# Tuning a Minibinder against SpoOB Alpha-Helical Domain-Containing Protein

The target is the SpoOB alpha-helical domain-containing protein from Paenibacillus.

Target sequence: MGSNRPFNEECFSNQSENGAFLMGDERESDQDLRLIRLFNHYRHDWMNEIQLIFGYVKLRKYDKLESLMQNIKVKVQRESNVSKLGVPELIMYVFSVQAEVKELKLEVEMEHEIHLNELLIDCKELTRLLIAVIEVFKEHAVVHHEHEYGLQLKLTQTVGKLTIDGHYQCDKTGNQLLPALERVRLQSDMNMTWKTNQWDGHSIGVSIELPLNI

Starting minibinder sequence: RRFLTLEEFFDLLREFSRRRGDDLKAGLLSEFAFYYSFAAAIDDDFDPEDFLDAFDDEDNFEDDLEDAFIDKLKSDDGEDVVENLYDFFANAN

In silico complex, binder last:
């Protein structure tokens, strides 16, 4: 049976052509539209992985197939852990950067679930802080678009402490990033320990430690 | 049935979220789509309600499903399973 698939319009594509005026009321249909956009992003990512799966199955390269499946599982787990942070604005920001900013490879890691909305912290201020930090690196990556840059964020929750560790791989054009990060720090009201490091002009680290009140 | 319209898929996602006591959240999408597609790809008699019941109620369901999916990929059915998986994602528009 042939693989002929007819082109279909997406269900959200034909209703919002009045671009000068938008209704401001969020409804269940607006939540569905957000989910459709996110699903289409994941669908496109998945189609590349499916081609690799098919190749390894067809060639009976099962060791490579199992390695690929493990890598996909790790990626899905990372996305799931971000989705469980419980702070919709932060979650959507992270997914939007990952989907839309090709100049920056953003990775967010945590070894286990962290539910920020259940911690005794100011989630609104934390969200603003994290977005401002990521925006510093995003702006650098976009300006220097001849290269692809990587930002790894690791979130760690221990008793009494939340730690966010960022590591940005850059080149010597990154020497102005430390002043930009300092401006973000100074504009924040969070009770935090903040450290920045730079190694050999190629890497910048930022570490943010927040006390979790007992 | 192996193919769902986008509306039917989001109805299942909303029911899954309701069963877990969660609001429907963007973040459940990748985990749900991941395991649902595996179950649909390997089961000729796939029933979405049986999947929802198992996904919600059975301990180790996710690990068992991953093992079954990988075993099916390694079998003589492997190319058919990948075609089913591709059709799920290609036809979910």
């Amino acid at each position: 049976m042939g693989s002929n698939r007819p082109f279909n319009e997406e269900c959200f594509s034909n209703q919002s052509e009045n671009g000068a005026f938008l209704m401001g009321d969020e409804r269940e249909s607006d939540q569905d539209l957000r989910l459709i956009r996110l699903f289409n992003h994941y669908r496109h990512d998945w189609m590349n992985e499916i081609q690799l799966i098919f190749g390894y199955v067809k060639l009976r390269k099962y060791d490579k197939l199992e390695s690929l499946m493990q890598n996909i599982k790790v990626k899905v787990q990372r996305e799931s852990n971000v989705s469980k942070l419980g702070v919709p604005e932060l979650i959507m920001y992270v997914f939007s950067v990952q989907a839309e900013v090709k100049e920056l490879k953003l990775e967010v890691e945590m070894e286990h679930e962290i539910h920020l909305n259940e911690l005794l912290i100011d989630c609104k201020e934390l969200t603003r802080l994290l977005i401002a930090v990521i925006e510093v690196f995003k702006e650098h990556a976009v300006v220097h678009h001849e290269h692809e840059y990587g930002l790894q964020l690791k979130l760690t929750q221990t008793v009494g402490k939340l730690t966010i560790d960022g590591h940005y791989q850059c080149d010597k054009t990154g020497n102005q990033l430390l002043p930009a990060l300092e401006r973000v720090r100074l504009q924040s009201d969070m009770n935090m320990t903040w450290k920045t490091n730079q190694w050999d002009g190629h890497s910048i680290g930022v570490s943010i430690e927040l006390p979790l009140n007992i | 049935r192996r193919f769902l319209t986008l509306e039917e898929f989001f109805d299942l996602l909303r029911e899954f979220s309701r069963r877990r006591g969660d609001d429907l959240k963007a973040g459940l999408l990748s985990e749900f789509a991941f395991y649902y597609s595996f179950a649909a790809a390997i089961d000729d008699d796939f029933d979405p309600e049986d999947f929802l019941d198992a996904f919600d109620d059975e301990d180790n369901f996710e690990d068992d499903l991953e093992d079954a999916f990988i075993d099916k990929l390694k079998s003589d059915d492997g190319e058919d399973v990948v075609e089913n998986l591709y059709d799920f994602f290609a036809n979910a528009n």

Every structure and every binding outcome below is computed; none has been measured in an experiment.

## 1. Lys74→Ala

Taken on its own, Lys74→Ala is predicted to disfavor binding, and by a large margin. In the parent, Lys74 sits on the binder's helix 4. It lies against target Tyr62 and Glu66, forms a salt bridge with Glu66, and its backbone hydrogen-bonds to Tyr62. The model of the mutant doesn't settle into a dependable arrangement, so its new contacts can't be read. Alanine has no charge to offer Glu66, which probably contributes to the loss. The parent is kept.

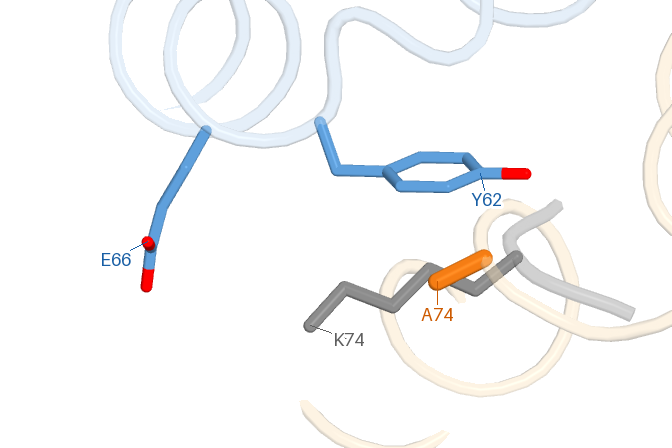
Lys74→Ala on the binder, with the old side chain in gray, the new one in orange, and target residues Tyr62 and Glu66 in blue. Here and below, any dashes link polar atoms that lie close in one sampled model; the text goes by what most predictions agree on, which may be fewer bonds.

## 2. Glu31→Asp

With Glu31→Asp in place, predicted binding to the target is about the same as for the parent. Glu31, on helix 2, hydrogen-bonds to target Ser80 and forms a salt bridge with target Lys84. Aspartate carries the same negative charge on a shorter side chain. It keeps the salt bridge but loses the hydrogen bond. Preserving the charge may be enough to hold binding level here. The parent doesn't change.

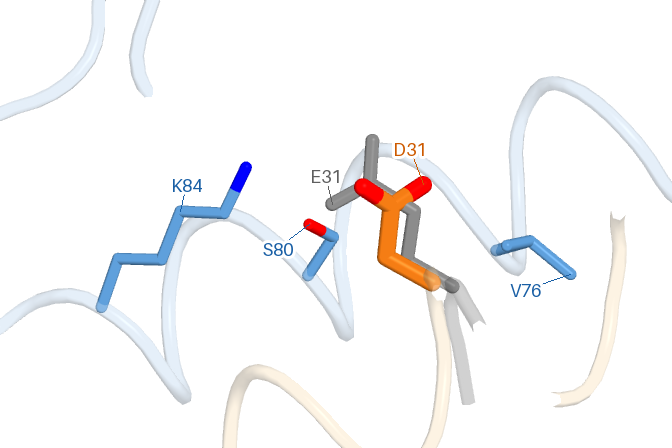
Glu31→Asp on the binder, near target residues Val76, Ser80 and Lys84.

## 3. Leu28→Asn

For the Leu28→Asn variant, the interface with the target is predicted to bind better. Position 28 is on helix 2, at the margin of the contact area. Leucine only grazes target Ser83, and asparagine only grazes target Lys84. The mutation swaps a greasy side chain for a polar one, but contacts this slight don't explain the gain. This candidate becomes the new parent, so Asn28 is carried forward.

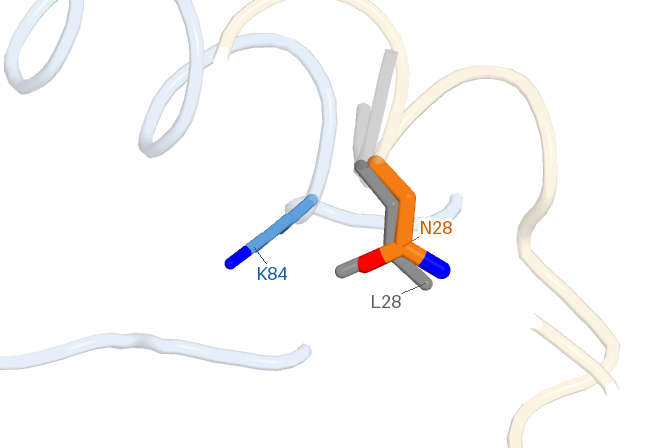
Leu28→Asn on the binder, with target residue Lys84.

## 4. Phe10→Tyr

The predicted outcome of Phe10→Tyr for engagement of the target is a loss. Phe10, on helix 1, rests against a greasy patch of the target made of Leu35, Ile36 and Phe39. Tyrosine keeps only the contact with Leu35. Elsewhere, binder Asp63 gains a salt bridge with target Lys73, which doesn't rescue the design. A likely reason is that tyrosine brings a polar hydroxyl to a nonpolar surface. The mutation is dropped.

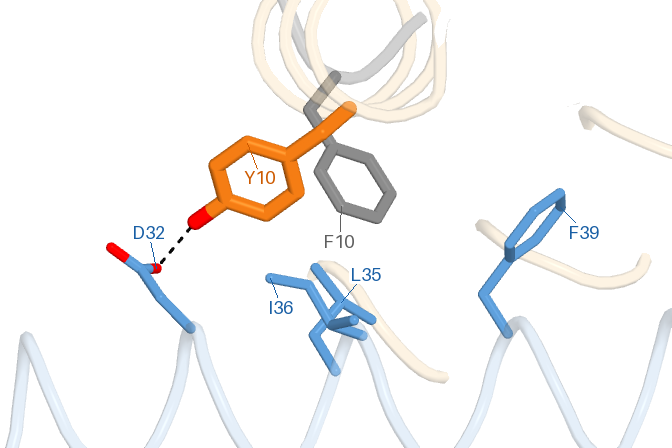
Phe10→Tyr on the binder, with target residues Asp32, Leu35, Ile36 and Phe39.

## 5. Val82→Leu

Here's the takeaway for Val82→Leu: predicted binding deteriorates, and sharply. Val82, on helix 5, nestles against target Phe54 and Val57. Leucine keeps both neighbors and adds Ile53, so by local contacts alone it looks like a gain. The contact list therefore doesn't explain the result. One possibility is that the extra bulk is poorly accommodated, since leucine is larger than valine and equally greasy. The parent keeps Val82.

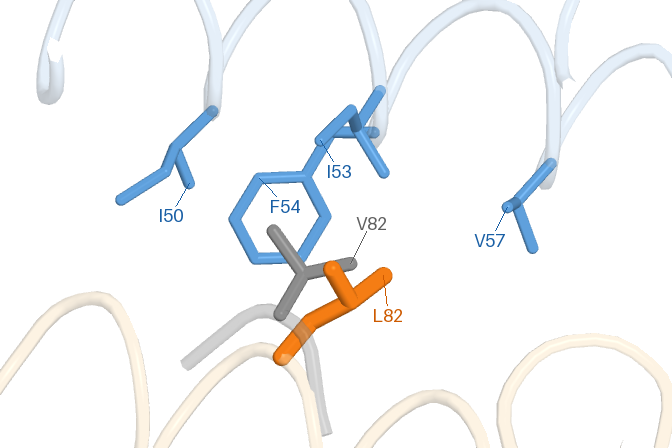
Val82→Leu on the binder, with target residues Ile50, Ile53, Phe54 and Val57.

## 6. Lys74→Leu

Taken on its own, Lys74→Leu is predicted to disfavor binding strongly. This is the helix 4 position already tested with alanine. Leucine offers far more greasy surface than alanine and still rests against target Tyr62, but the salt bridge with target Glu66 and the backbone hydrogen bond to Tyr62 both disappear. Neither replacement carries a positive charge, which suggests that the charge facing Glu66 matters more than side-chain bulk. Lys74 stays in the parent.

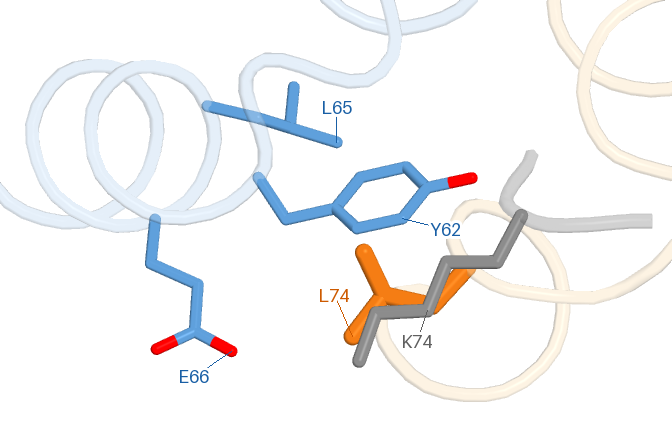
Lys74→Leu on the binder, with target residues Tyr62, Leu65 and Glu66.

## 7. Ala26→Gly

With Ala26→Gly in place, predicted binding to the target is about the same as for the parent. Ala26, on helix 2, lies close to target Leu35, Leu38 and Ser83 without pressing firmly on any of them. Glycine, which has no side chain beyond a hydrogen, remains near Ser83 only. The alanine methyl group contributes little contact to begin with, so little is probably lost. The parent keeps Ala26.

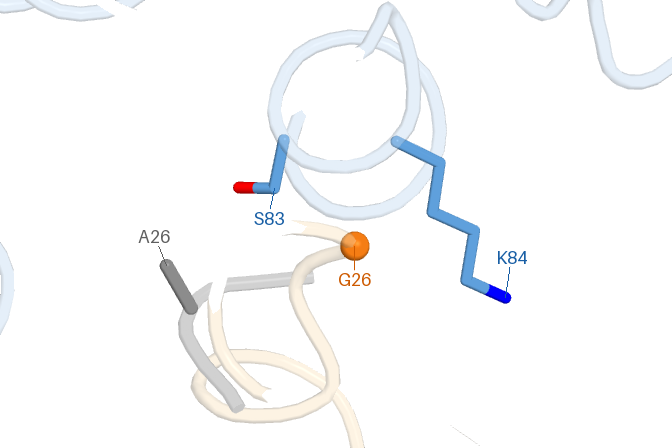
Ala26→Gly, with the old binder laid onto the new pose, beside target residues Ser83 and Lys84.

## 8. Phe10→Leu

For the Phe10→Leu variant, the interface with the target is predicted to bind no differently. Leucine touches target Leu35 but not Ile36 or Phe39, the same local losses seen with tyrosine at this position. The predicted outcomes differ all the same. Leucine is nonpolar and tyrosine is not, so this patch may tolerate a smaller greasy side chain better than an added hydroxyl. Phe10 remains in the parent.

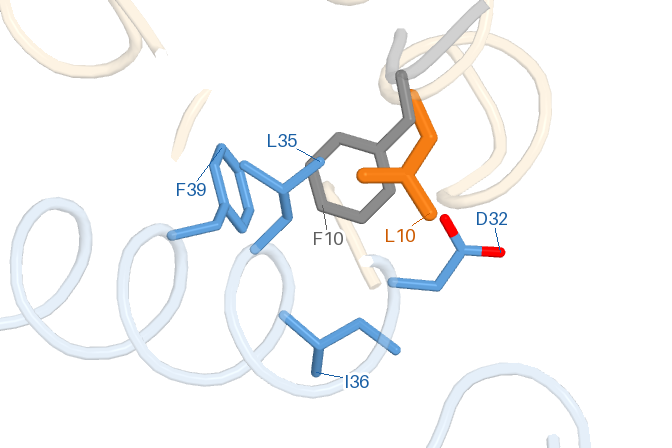
Phe10→Leu on the binder, with target residues Asp32, Leu35, Ile36 and Phe39.

## 9. Lys25→Leu

The predicted outcome of Lys25→Leu for engagement of the target is an improvement. Lys25, at the beginning of helix 2, only skims target Gln31 and Leu35. Leucine settles firmly against Leu35, a natural match of greasy with greasy. Nearby, binder Leu24 reaches target Ile91, Ala26 reaches Met92, and the Gly27 backbone hydrogen-bonds to Ser83. Glu31 loses its salt bridge with Lys84, yet the design still comes out ahead. Leu25 joins Asn28 in the new parent.

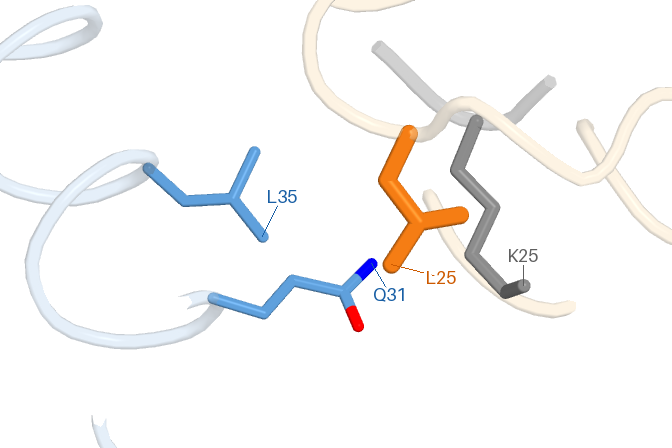
Lys25→Leu on the binder, with target residues Gln31 and Leu35.

## 10. Ala92→Gly

Here's the takeaway for Ala92→Gly: predicted binding holds steady. Ala92 lies in the loop after helix 5, where it sits against target Phe39 while its backbone hydrogen-bonds to target Arg43. With glycine, the hydrogen bond is gone and only a faint contact with Phe39 remains. These losses carry no visible penalty, so the alanine's contribution appears modest. The parent keeps Ala92.

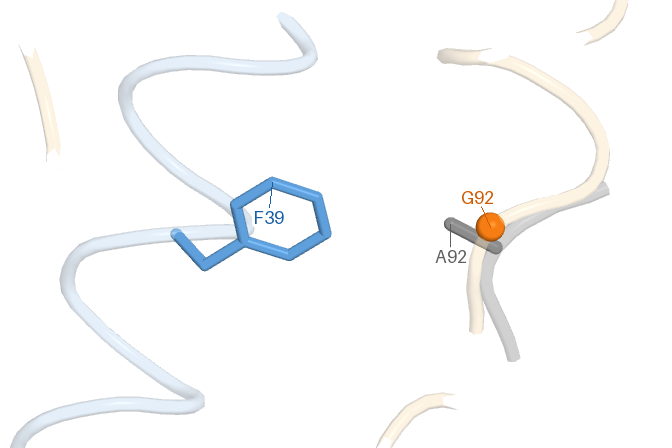
Ala92→Gly on the binder, with target residue Phe39.

## 11. Glu66→Phe / Ala92→Ile

Taken together, Glu66→Phe and Ala92→Ile are predicted to favor binding. On helix 4, Glu66 pairs with target Lys73 through a salt bridge. Phenylalanine gives up that bridge but lies across target Met69, Gln70 and Lys73. In the loop, isoleucine keeps alanine's contact with Phe39 and the backbone hydrogen bond to Arg43. The added greasy surface plausibly helps, but the two mutations arrive together and neither can be credited alone. Both enter the new parent.

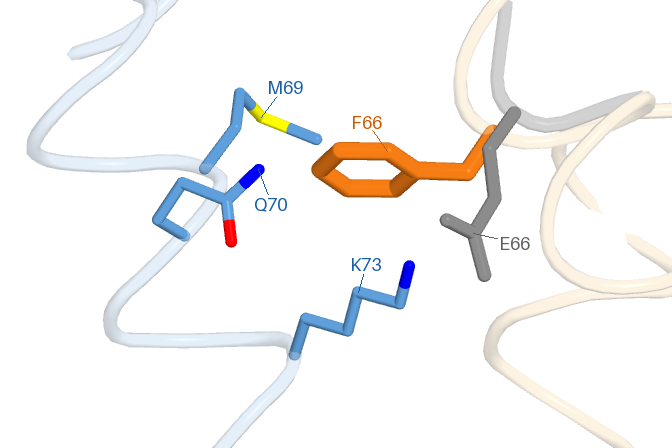
Glu66→Phe on the binder, with target residues Met69, Gln70 and Lys73.

## 12. Phe38→Leu / Asp71→Glu / Tyr86→Ile

With Phe38→Leu, Asp71→Glu and Tyr86→Ile in place, predicted binding to the target is stronger than for the parent. On helix 2, Leu38 makes less of target Met69 than Phe38 does. On helix 5, Ile86 keeps Ile50 but gives up Met47. Position 71, on helix 4, has no steady target contact either way. Elsewhere, binder Ala33 gains target Trp46 and Phe34 gains Met69, while Val82 loses Ile53 and Val57. The contacts give no clear reason for the gain, and the three effects can't be separated. All three mutations are carried forward.

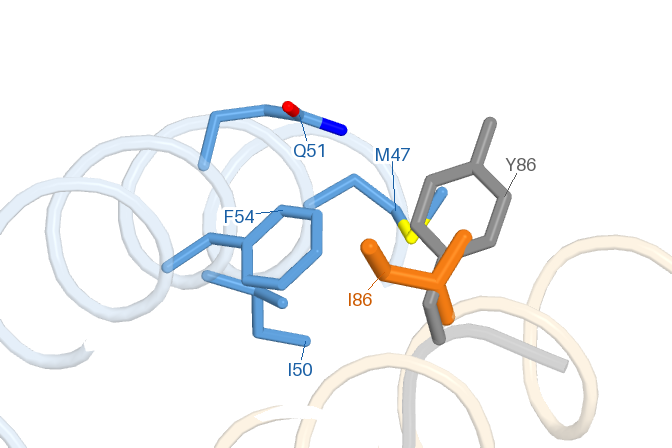
Tyr86→Ile on the binder, with target residues Met47, Ile50, Gln51 and Phe54.

## 13. Phe10→Leu, in the updated parent

For the Phe10→Leu variant, the interface with the target is again predicted to bind no differently. In this background, leucine touches target Asp32, Leu35 and Ile36 and gives up Phe39, while binder Ala33 picks up a contact with Phe39. The result agrees with the earlier test of the same mutation: either nonpolar side chain seems to serve on this patch. The parent keeps Phe10.

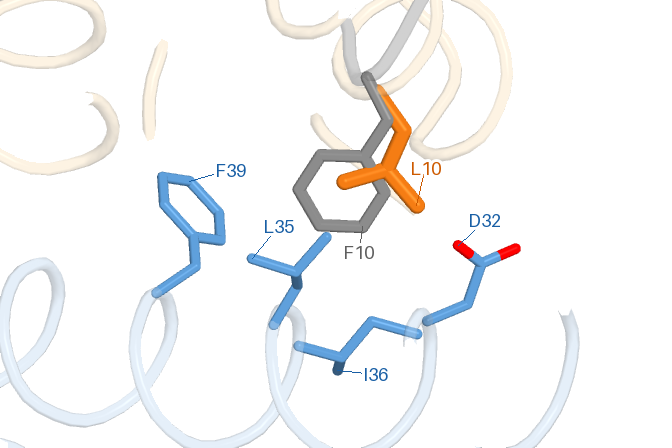
Phe10→Leu on the updated binder, with target residues Asp32, Leu35, Ile36 and Phe39.

## 14. Ser30→Tyr

The predicted outcome of Ser30→Tyr for engagement of the target is no change. Ser30, on helix 2, touches target Tyr42 and Glu79 and hydrogen-bonds to Glu79. Tyrosine spreads over Tyr42, Trp46, Lys75, Val76 and Glu79 but loses that hydrogen bond. Farther away, the Gly27 backbone loses its hydrogen bond to Ser83, and Phe34 loses Met69 and Lys73. The broader local contact may simply be offset by these losses. Ser30 stays.

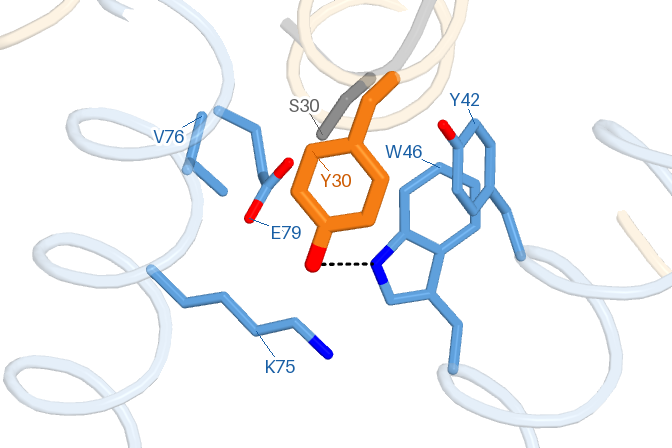
Ser30→Tyr on the binder, with target residues Tyr42, Trp46, Lys75, Val76 and Glu79.

## 15. Leu29→Ala / Phe66→Leu

Here's the takeaway for Leu29→Ala with Phe66→Leu: predicted binding deteriorates. Leu29, on helix 2, fits against target Leu38, Phe39 and Tyr42, whereas alanine reaches only Tyr42. On helix 4, Leu66 keeps the same neighbors as Phe66, target Met69 and Lys73. The smaller alanine gives up greasy contact, which may account for part of the loss, but the pair doesn't show how much each mutation costs. The parent is unchanged.

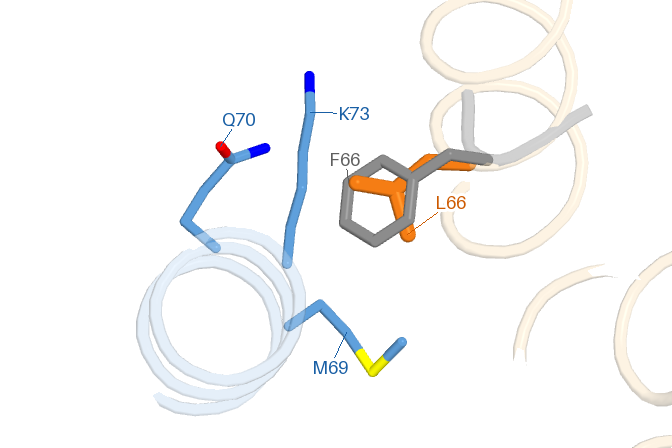
Phe66→Leu on the binder, with target residues Met69, Gln70 and Lys73.

## 16. Leu29→Tyr / Phe66→Leu / Phe89→Asp

Taken together, Leu29→Tyr, Phe66→Leu and Phe89→Asp are predicted to disfavor binding. Tyr29 keeps target Phe39 and Tyr42 but loses Leu38, and Leu66 again holds Met69 and Lys73. On helix 5, Phe89 touches target Phe39, Arg43, Trp46, Met47 and Ile50, with a backbone hydrogen bond to Arg43. Asp89 retains only Met47. A small charged side chain is a poor substitute for an aromatic ring in such greasy surroundings, though the blame can't be assigned to one mutation. None is kept.

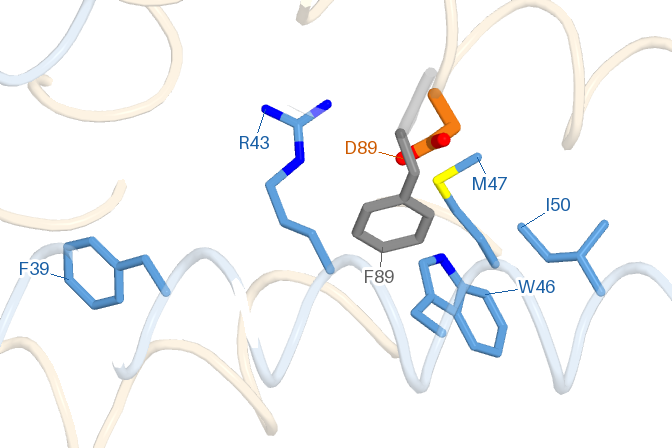
Phe89→Asp on the binder, with target residues Phe39, Arg43, Trp46, Met47 and Ile50.

## 17. Leu6→Tyr

With Leu6→Tyr in place, predicted binding to the target is about the same as for the parent. Leu6, on helix 1, rests against target Ile36 and Phe39. Tyrosine holds both and adds hydrogen bonds to target Asn40 and Arg43. Those extra bonds bring no predicted benefit, and the contacts don't show why. The parent keeps Leu6.

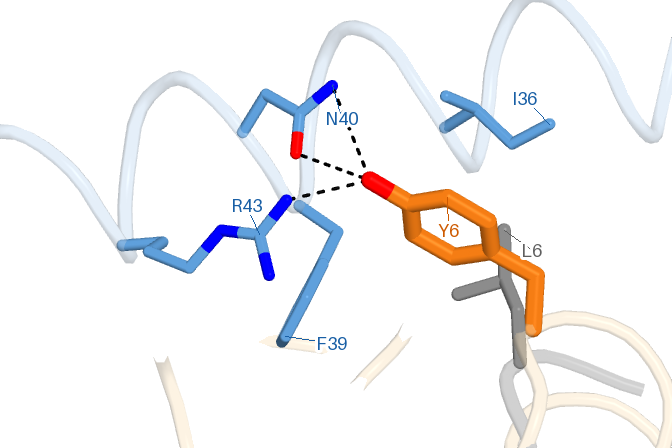
Leu6→Tyr on the binder, with target residues Ile36, Phe39, Asn40 and Arg43.

## 18. Leu24→Asp

For the Leu24→Asp variant, the interface with the target is predicted to bind worse. Leu24, in the loop before helix 2, covers target Ile91 and Met92. Aspartate makes no steady contact with the target. Nearby, Ala26 loses Met92 and the Gly27 backbone loses its hydrogen bond to Ser83. A charged side chain is a poor match for two greasy residues, which likely explains much of the loss. Leu24 stays.

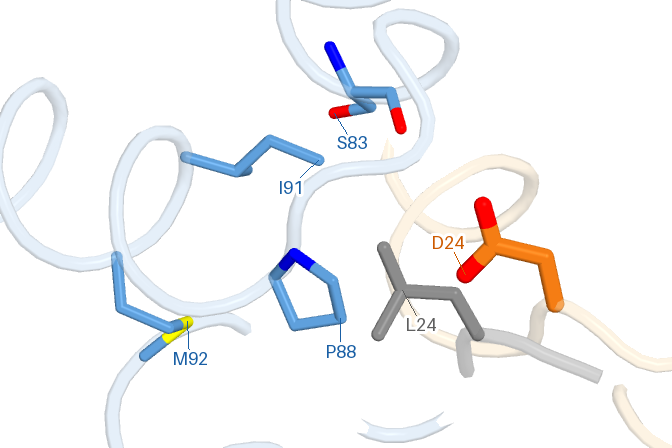
Leu24→Asp on the binder, with target residues Ser83, Pro88, Ile91 and Met92.

## The best design

The overall best is the parent established by the Phe38→Leu / Asp71→Glu / Tyr86→Ile candidate. It differs from the starting design by Lys25→Leu, Leu28→Asn, Phe38→Leu, Glu66→Phe, Asp71→Glu, Tyr86→Ile and Ala92→Ile, and its predicted binding is far better than the starting design's.

Best minibinder sequence: RRFLTLEEFFDLLREFSRRRGDDLLAGNLSEFAFYYSLAAAIDDDFDPEDFLDAFDDEDNFEDDLFDAFIEKLKSDDGEDVVENLIDFFANIN

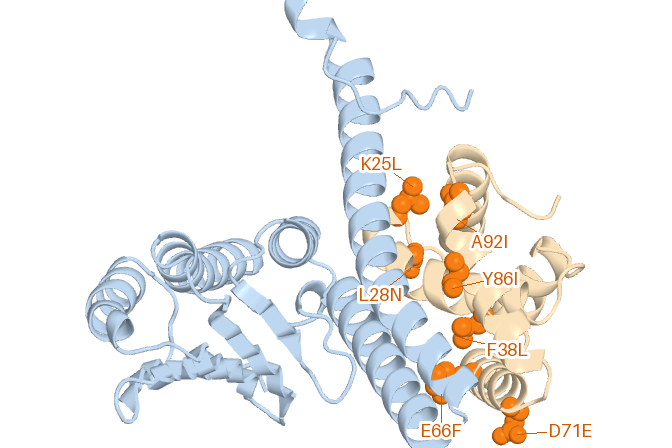
The whole complex, with the target in pale blue, the binder in pale orange, and the side chains that differ from the starting design as orange spheres.

## What this target wants from a binder

The predictions favor a mostly greasy binder surface with a few well-placed charges. The firmest lesson concerns position 74: keep lysine there, facing target Glu66, because both uncharged replacements cost a great deal. Position 82 favors valine over the larger leucine, even though leucine gains a contact.

Around target Leu35, Ile36 and Phe39, position 10 accepts phenylalanine or leucine but not tyrosine, and position 25 favors leucine over lysine. Near Ile91 and Met92, position 24 needs a nonpolar side chain, and aspartate is best avoided.

Other preferences are less certain. Phenylalanine at 66 and isoleucine at 92 are favored as a pair. Leucine at 29 and phenylalanine at 89 look worth keeping, since they bury greasy surface against the target, but they were changed only alongside other mutations. Leucine at 38, glutamate at 71 and isoleucine at 86 are supported only as a set.

Some positions are forgiving: 6, 26, 30 and 31 each tolerate the one replacement tried. Asparagine at 28 is favored for reasons the contacts don't reveal. Above all, counting contacts is not enough: a mutation can add neighbors and still be predicted to weaken binding.